Side-chain requirements of a minibinder against a DUF1499 protein

The target is a DUF1499 domain-containing protein from Comamonadaceae, and the sequence used here may represent a single domain of it.

Target sequence: MPVTTRLQSARTASTLALLVAGFAAHAVPAAPPVASPATDATRAALACKVTSNCVNSFGTSGLGPLRFEGTPTQAMEALRATLAKFPQAKIVKTDALSMEVVFTTFLGFRDLVDFRVDAEAQRIDYRSRSLVGKYDFGKNRSRMAEFSTQFEARRKR

The starting design is a helical minibinder of 76 residues: MSEKMKKMMKIMKKFLKEFGLEDSELSDDSIVNEFMDYLMEKYPDHFFVKAYKKMSDEEKEHVLHDLKRILRLIRE

The two are predicted to dock like this:
């Protein structure tokens, strides 16, 4: 009784609070940190008007925010380091906490990625949207999935 | 619209007309695969075709996605 509960409570008290659906509070692999929600300002700035050629990090696209540790300057530097792996990308605007990047596809379609850094929540939100045509055939989603993979790989290496 | 896109649109329009595909019920994937085969047969020495042949399967998928975007611009 107390021994089993003590072991689970000692390691997983906060995890138990997050895992409600009958899941035993015990030594599971550490869950990824639960991201604070995107702010209303971020949701307004990065909204997709249509889903056929636009994705973002907080909607129904199956994508999530980029997570970082440290200062907003370090987050912006991490974005630049990741973008350096994408020769098709050109940074076209930078502010202290935001960045606009144009990705040009092989045949010349331009897609615009907006990044916003939230230092308090330690997250980077984004929107990737096509500037030409009504349909992207999944390109914006696949771009941000690949970008996210490279962003996370940079941090671990 | 870039000049590369305009040229590709013109070539694709010619292909669609020549093969009677302007109003085809074939899928976008079928049409762009046939178009790529047409380019490889008709223009084997063209830079675009040579580059495509050297691409990985993943890179080829990116090109085929762009061709579908062009097909939709033509049909809009």

The site consists mostly of loops and strands. One stretch of the target runs from Thr105 through Phe106, Leu107, Gly108 and Phe109 to Asp111, and another runs from Ser130 to Lys139, taking in Val132, Tyr135 and Phe137. The binder meets them mainly with helices 1 and 4. All structures here are computed, and each statement about binding is a prediction drawn from scoring a modeled interface, with nothing measured. Every step mutates the parent, meaning the best design so far, and is compared with it.

The first step changes phenylalanine 48 to glutamate and arginine 72 to phenylalanine. Phe48, in helix 3, rests on the target's Phe106, while Arg72, in helix 4, lies against its Tyr135 and Phe137. Predicted affinity is essentially unchanged, and the parent stays. Glu48 has no steady contact, whereas Phe72 keeps both aromatic partners, suggesting that this contact does not require a charge.

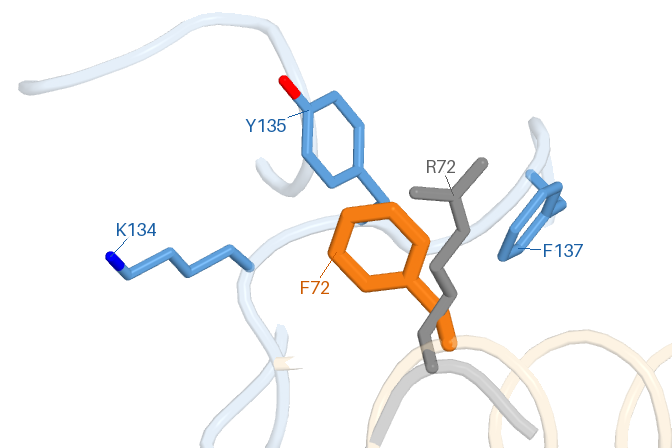
Arginine 72 to phenylalanine, with the old side chain in gray, the new one in orange and the target's Lys134, Tyr135 and Phe137 in blue. Throughout, dashed lines are the polar contacts of just the one model drawn; the text counts only contacts that most of the models share.

Next, lysine 68 goes to arginine and glutamate 76 to aspartate. Lys68, in helix 4, leans on the target's Phe137, and the terminal Glu76 grazes its Lys134. The score is about level, so neither mutation is kept. Arg68 still meets Phe137 and Asp76 only brushes Lys134 and Tyr135, as might be expected of exchanges that preserve charge.

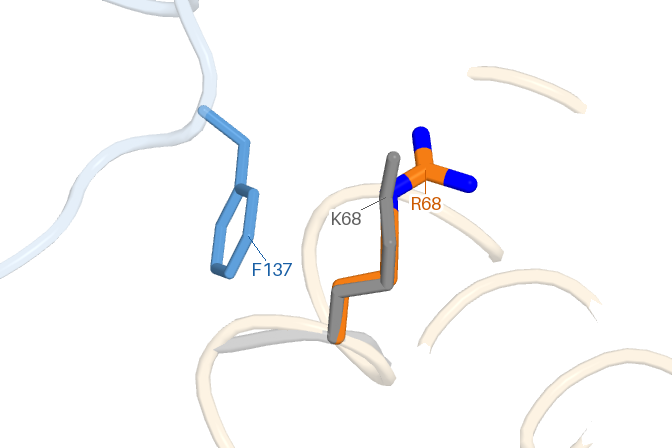
Lysine 68 to arginine, beside the target's Phe137.

Arginine 69 to isoleucine alters a helix 4 residue that forms a salt bridge with the target's Asp111, hydrogen bonds to Ser130 and lies against Phe109, Asp136 and Phe137. The result is a large predicted loss, and the variant cannot be placed reliably on the target. A short hydrocarbon side chain can supply neither polar interaction, which probably contributes.

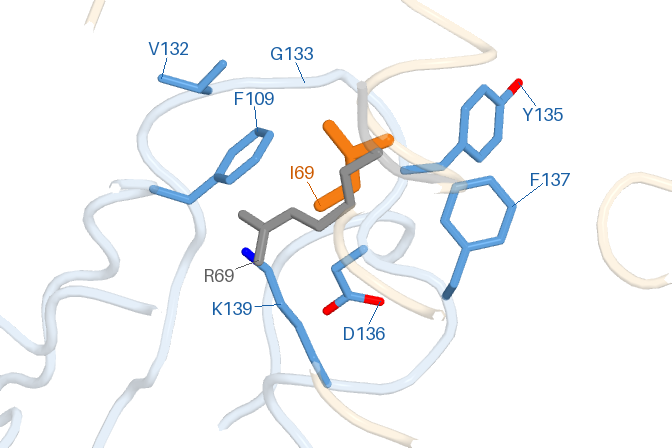
Arginine 69 to isoleucine, among target residues including Phe109, Asp136 and Phe137.

One turn along the helix, leucine 73, which touches the target's Phe109 and Val132, is changed to tyrosine. The variant is expected to bind about as well as the parent and is set aside. Tyr73 retains only Val132, so the contact with Phe109 from this position appears dispensable.

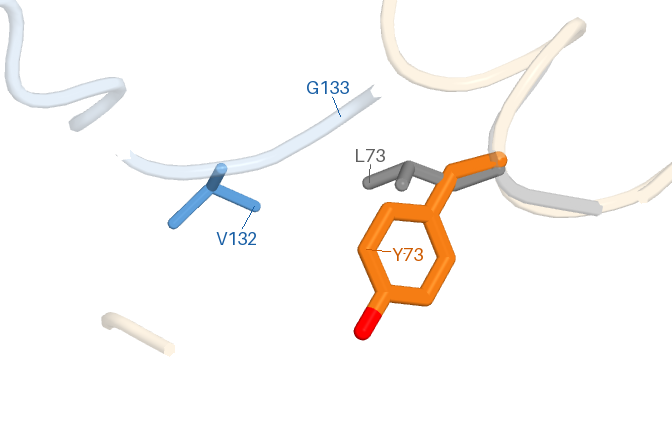
Leucine 73 to tyrosine near the target's Val132 and Gly133, with the old binder overlaid on the new pose.

The following step pairs methionine 5 to phenylalanine with aspartate 66 to tyrosine. Met5, in helix 1, covers the target's Gly108 and Phe109. Asp66, in helix 4, hydrogen bonds to the target's Thr105 and to the backbone of Phe106 and Leu107, and sits against Leu107 and Phe109. Predicted affinity falls sharply, and no dependable pose emerges. A bulky ring is unlikely to replace a carboxylate held by a loop backbone, although Phe5 may share the blame.

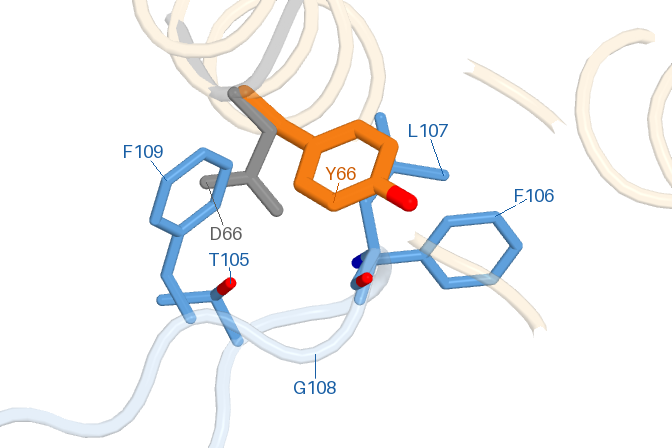
Aspartate 66 to tyrosine, overlaid on the parent's pose beside target residues Thr105 to Phe109.

Methionine 8 to histidine concerns a helix 1 residue in contact with the target's Leu107. There is no clear predicted gain or loss, and the parent is retained. His8 touches the same leucine, so the position seems to tolerate a more polar side chain.

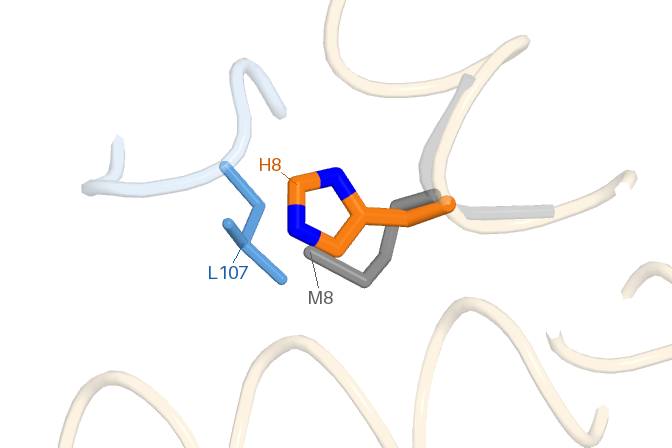
Methionine 8 to histidine, next to the target's Leu107.

Aspartate 66 to tryptophan is then made alone, replacing the group that bonds to the target's Thr105, Phe106 and Leu107. This variant is expected to be a much weaker binder. Its placement is uncertain, but the loss belongs to position 66 and could reflect missing hydrogen bonds, added bulk or both.

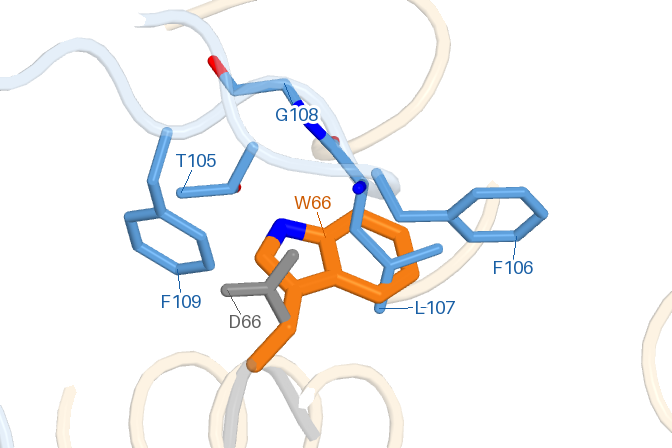
Aspartate 66 to tryptophan, overlaid on the parent's pose with target residues Thr105 to Phe109.

Methionine 55 to isoleucine comes together with isoleucine 70 to asparagine. Met55, in a binder loop, contacts the target's Phe106, and Ile70, in helix 4, contacts its Phe109. Predicted affinity decreases, with no trustworthy pose to inspect. An amide is plausibly a poor partner for the Phe109 ring, but the two mutations cannot be separated.

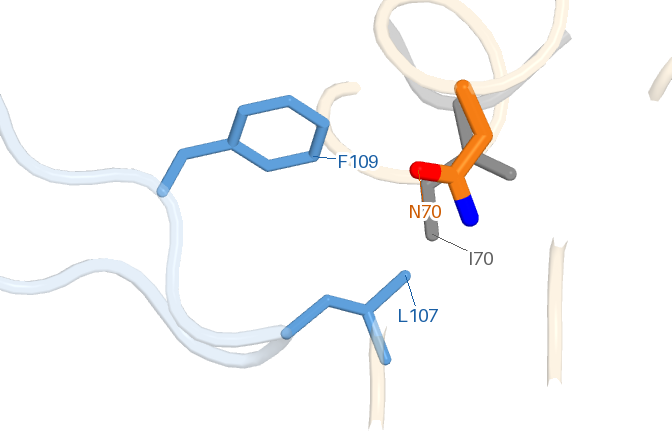
Isoleucine 70 to asparagine, near the target's Leu107 and Phe109.

Isoleucine 70 to arginine changes the same neighbor of the target's Phe109 by itself. The variant is far inferior by the score and has no well-defined binding mode. A long, charged side chain probably fits badly against this nonpolar patch.

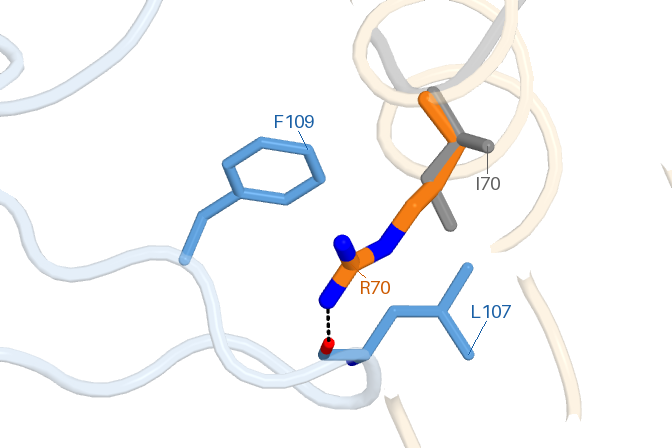
Isoleucine 70 to arginine, with the target's Leu107 and Phe109.

The next step takes methionine 5 to isoleucine and isoleucine 70 to valine. Both original residues touch the target's Phe109, and Met5 also meets Gly108. Predicted affinity rises, and this variant becomes the parent. Val70 keeps Phe109, while Ile5 adds Leu107 to the partners of Met5. Elsewhere the binder's Ser2 reaches Gly108, its His65 gains contact with Lys139 and a hydrogen bond to the Asp136 backbone, and its Leu67 eases away from Leu107. The compact, branched pair may let the helices settle better, though neither mutation can be credited alone.

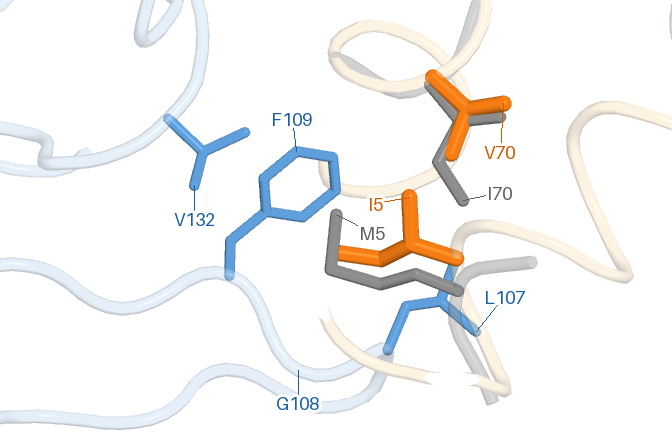
Methionine 5 to isoleucine and isoleucine 70 to valine, with the target's Leu107, Gly108, Phe109 and Val132.

Histidine 62 to phenylalanine is combined with glutamate 76 to threonine. In the new parent, His62 of helix 4 hydrogen bonds to the target's Lys139, and Glu76 lies against its Lys134 and bonds to that backbone. The pair brings a predicted loss. Phe62 merely skims the target's Lys139 and Ser142, Thr76 has no lasting contact, and the binder's His65 gives up its recent gains. The missing hydrogen bonds are a likely cause.

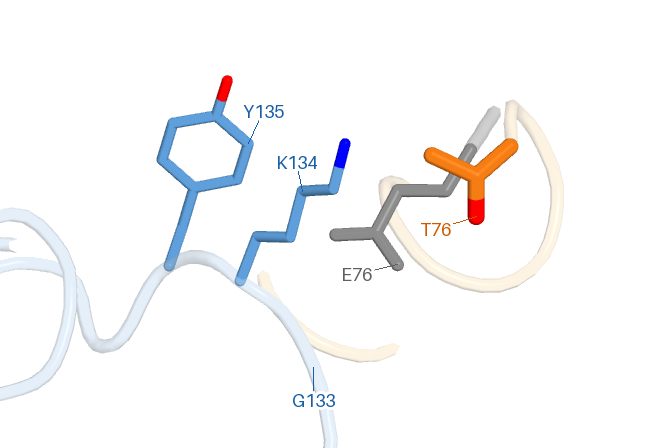
Glutamate 76 to threonine, beside the target's Gly133, Lys134 and Tyr135.

Aspartate 66 to leucine and leucine 67 to valine alter adjacent residues, the first bonded to the target's Thr105 and the backbone beyond it, the second scarcely reaching Leu107. Predicted affinity falls steeply, and the pose is unresolved. Leucine is close to aspartate in size, which points toward lost polarity, although Val67 may contribute.

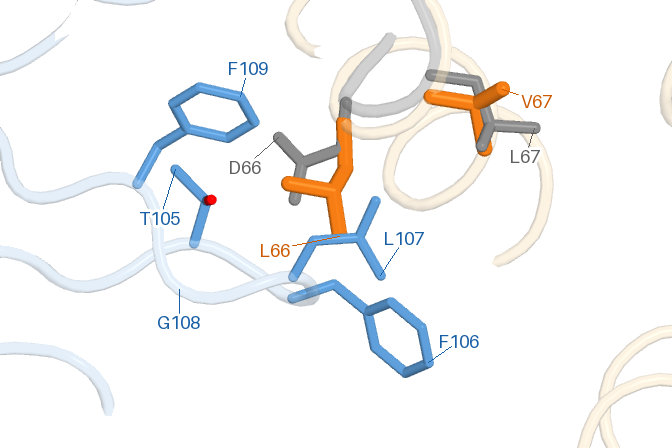
Aspartate 66 to leucine and leucine 67 to valine, overlaid on the parent's pose by target residues Thr105 to Phe109.

Aspartate 66 to alanine is then joined by glutamate 76 to valine, replacing the carboxylates that bond around the target's Phe106 and at its Lys134. A large predicted loss follows, again without a reliable pose. Alanine adds no bulk, so crowding is unlikely to be the whole explanation at position 66.

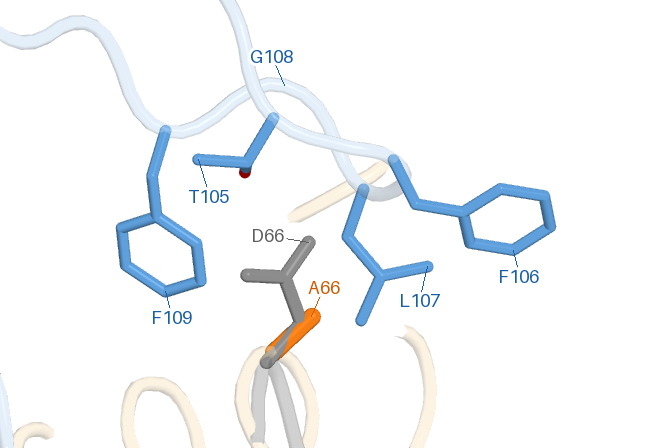
Aspartate 66 to alanine, overlaid on the parent's pose near target residues Thr105 to Phe109.

Arginine 69 to methionine returns to the partner of the target's Asp111 and Ser130, which in this parent also touches Phe109 and Phe137. The variant is expected to be a weaker binder. Met69 keeps both rings and reaches Lys139, but the salt bridge and hydrogen bond are gone. The binder's His62 also loses its bond to Lys139, and Ser2 and Ile5 leave Gly108. A flexible nonpolar chain apparently replaces arginine's packing without making up for its charged tip.

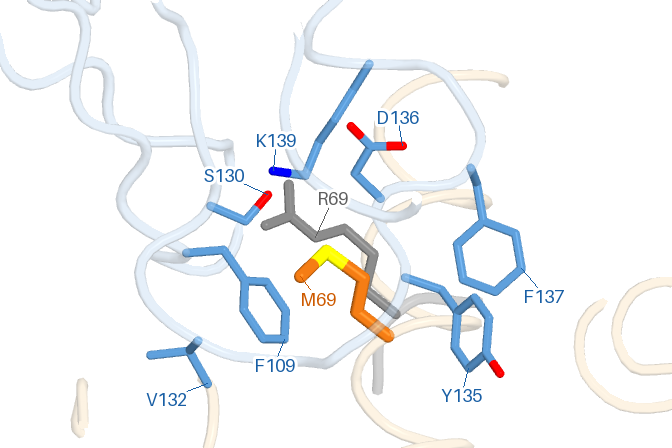
Arginine 69 to methionine, among target residues including Phe109, Ser130, Phe137 and Lys139.

Glutamate 76 to aspartate, now alone, shortens the residue bonded to the backbone of the target's Lys134. Predicted affinity hardly moves, and glutamate stays. Asp76 only grazes Lys134 and Tyr135, and the binder's Ser2 and Ile5 lose touch with Gly108, so these contacts seem to count for little.

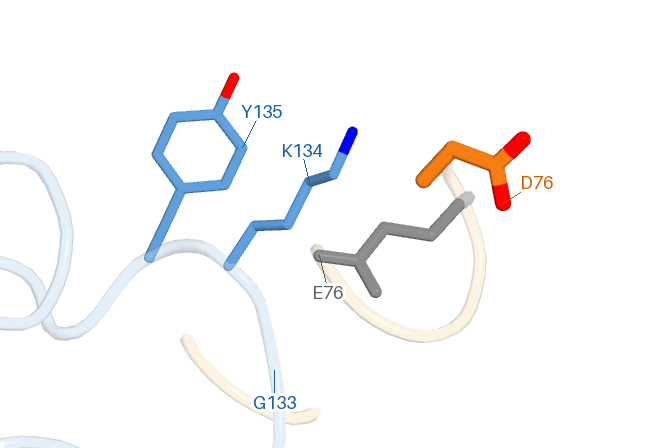
Glutamate 76 to aspartate, near the target's Gly133, Lys134 and Tyr135.

Another step makes aspartate 66 to isoleucine and lysine 68 to tryptophan, at residues that respectively bond to the target's Thr105 to Leu107 stretch and lean on its Phe137. By the score the result is greatly inferior. No pose is secure enough to reveal what Trp68 does, and removal of the aspartate could account for the outcome.

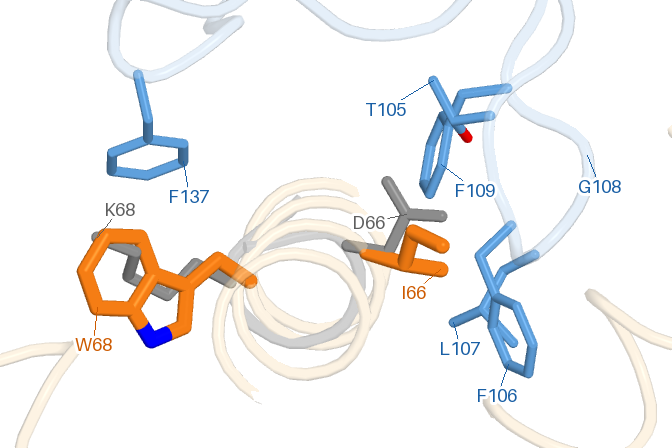
Aspartate 66 to isoleucine and lysine 68 to tryptophan, overlaid on the parent's pose with target residues Thr105 to Phe109 and Phe137.

Histidine 62 to glutamate and aspartate 66 to tryptophan replace the hydrogen-bonding partners of the target's Lys139 and of its Thr105 to Leu107 stretch. Predicted affinity decreases greatly, leaving the binder's position in doubt. Glutamate could in principle pair with the lysine, but any such benefit is probably masked by Trp66, which was already damaging alone.

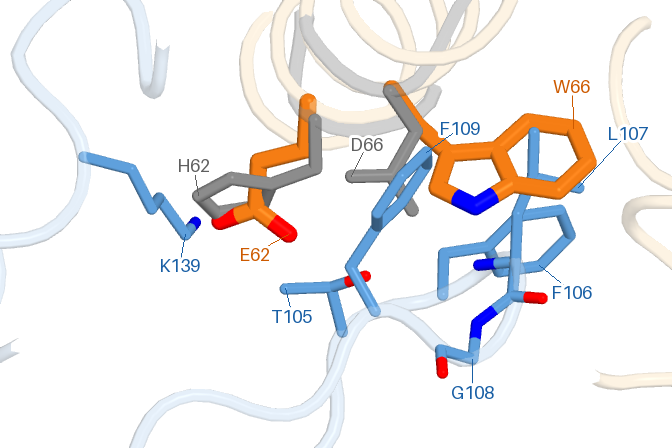
Aspartate 66 to tryptophan and histidine 62 to glutamate, overlaid on the parent's pose with target residues Thr105 to Phe109 and Lys139.

Histidine 65 to tyrosine accompanies valine 70 to methionine. His65, in helix 4, bonds to the backbone of the target's Asp136 and Phe137 and rests on Phe137 and Lys139, while Val70 meets Phe109. The variant is inferior by the score. Tyr65 makes only glancing contact with Phe137 and Lys139, as does Met70 with Leu107 and Phe109. The target's Leu107 trades the binder's Ser2 and Ile5 for Phe48 and Leu67, suggesting that the larger side chains shift the fit.

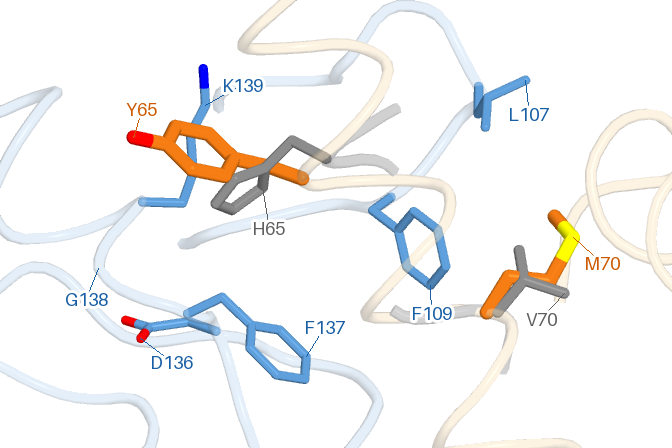
Histidine 65 to tyrosine and valine 70 to methionine, with target residues including Leu107, Phe109, Phe137 and Lys139.

Aspartate 28 to proline changes a helix 2 residue that only just reaches the target's Phe137. The outcome is a large predicted gain, and the mutation is carried forward. Pro28 sits against Phe137, and the binder's Phe19 gains contact with the target's Val3. Proline's nonpolar ring probably suits an aromatic face better than a carboxylate does, and its rigidity may also help to position the helix.

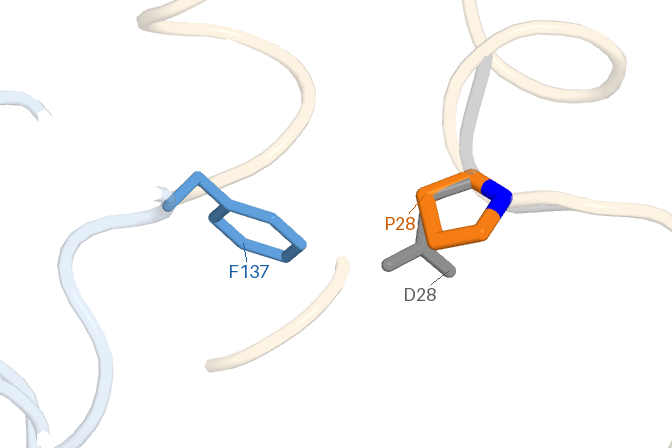
Aspartate 28 to proline beside the target's Phe137, with the old binder overlaid on the new pose.

This variant is the best design overall. It differs from the start by Ile5, Pro28 and Val70, and is expected to be a much stronger binder.

Final sequence: MSEKIKKMMKIMKKFLKEFGLEDSELSPDSIVNEFMDYLMEKYPDHFFVKAYKKMSDEEKEHVLHDLKRVLRLIRE

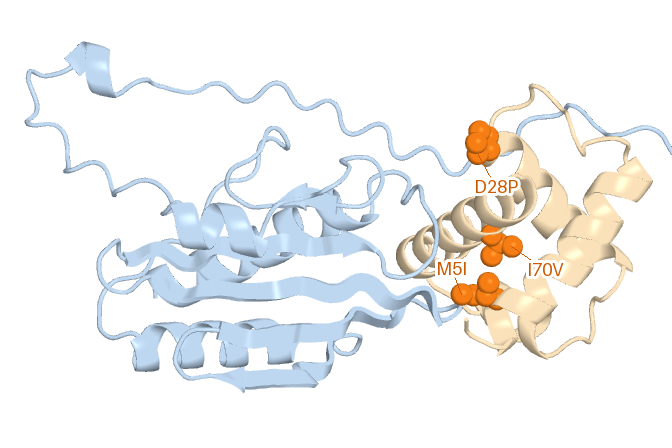
The final complex, with the target in pale blue, the binder in pale orange and the side chains that differ from the start as orange spheres.

The predictions favor a binder with two polar anchors on helix 4. Asp66 supplies a small carboxylate to the target's Thr105 and the backbone of Phe106 and Leu107. Every variant lacking it shows a large predicted loss, although only tryptophan was tested alone and no small polar replacement was tried. Arg69 reaches the target's Asp111 and Ser130, and neither isoleucine nor methionine stands in for it. The binder's His62 and His65 add hydrogen bonds at the target's Lys139 and Phe137 and appear worth keeping, on the weaker evidence of paired mutations.

Around these anchors, the models prefer compact nonpolar side chains: Ile5 and Val70, as a pair, against the target's Leu107 to Phe109 stretch, and Pro28 against its Phe137. Binder positions 8, 48, 68, 72, 73 and 76 each accept at least one substitution with little predicted effect. The changes to avoid are nonpolar or aromatic replacements for the anchors and a long, charged residue at position 70, where polar or longer nonpolar side chains also look unfavorable.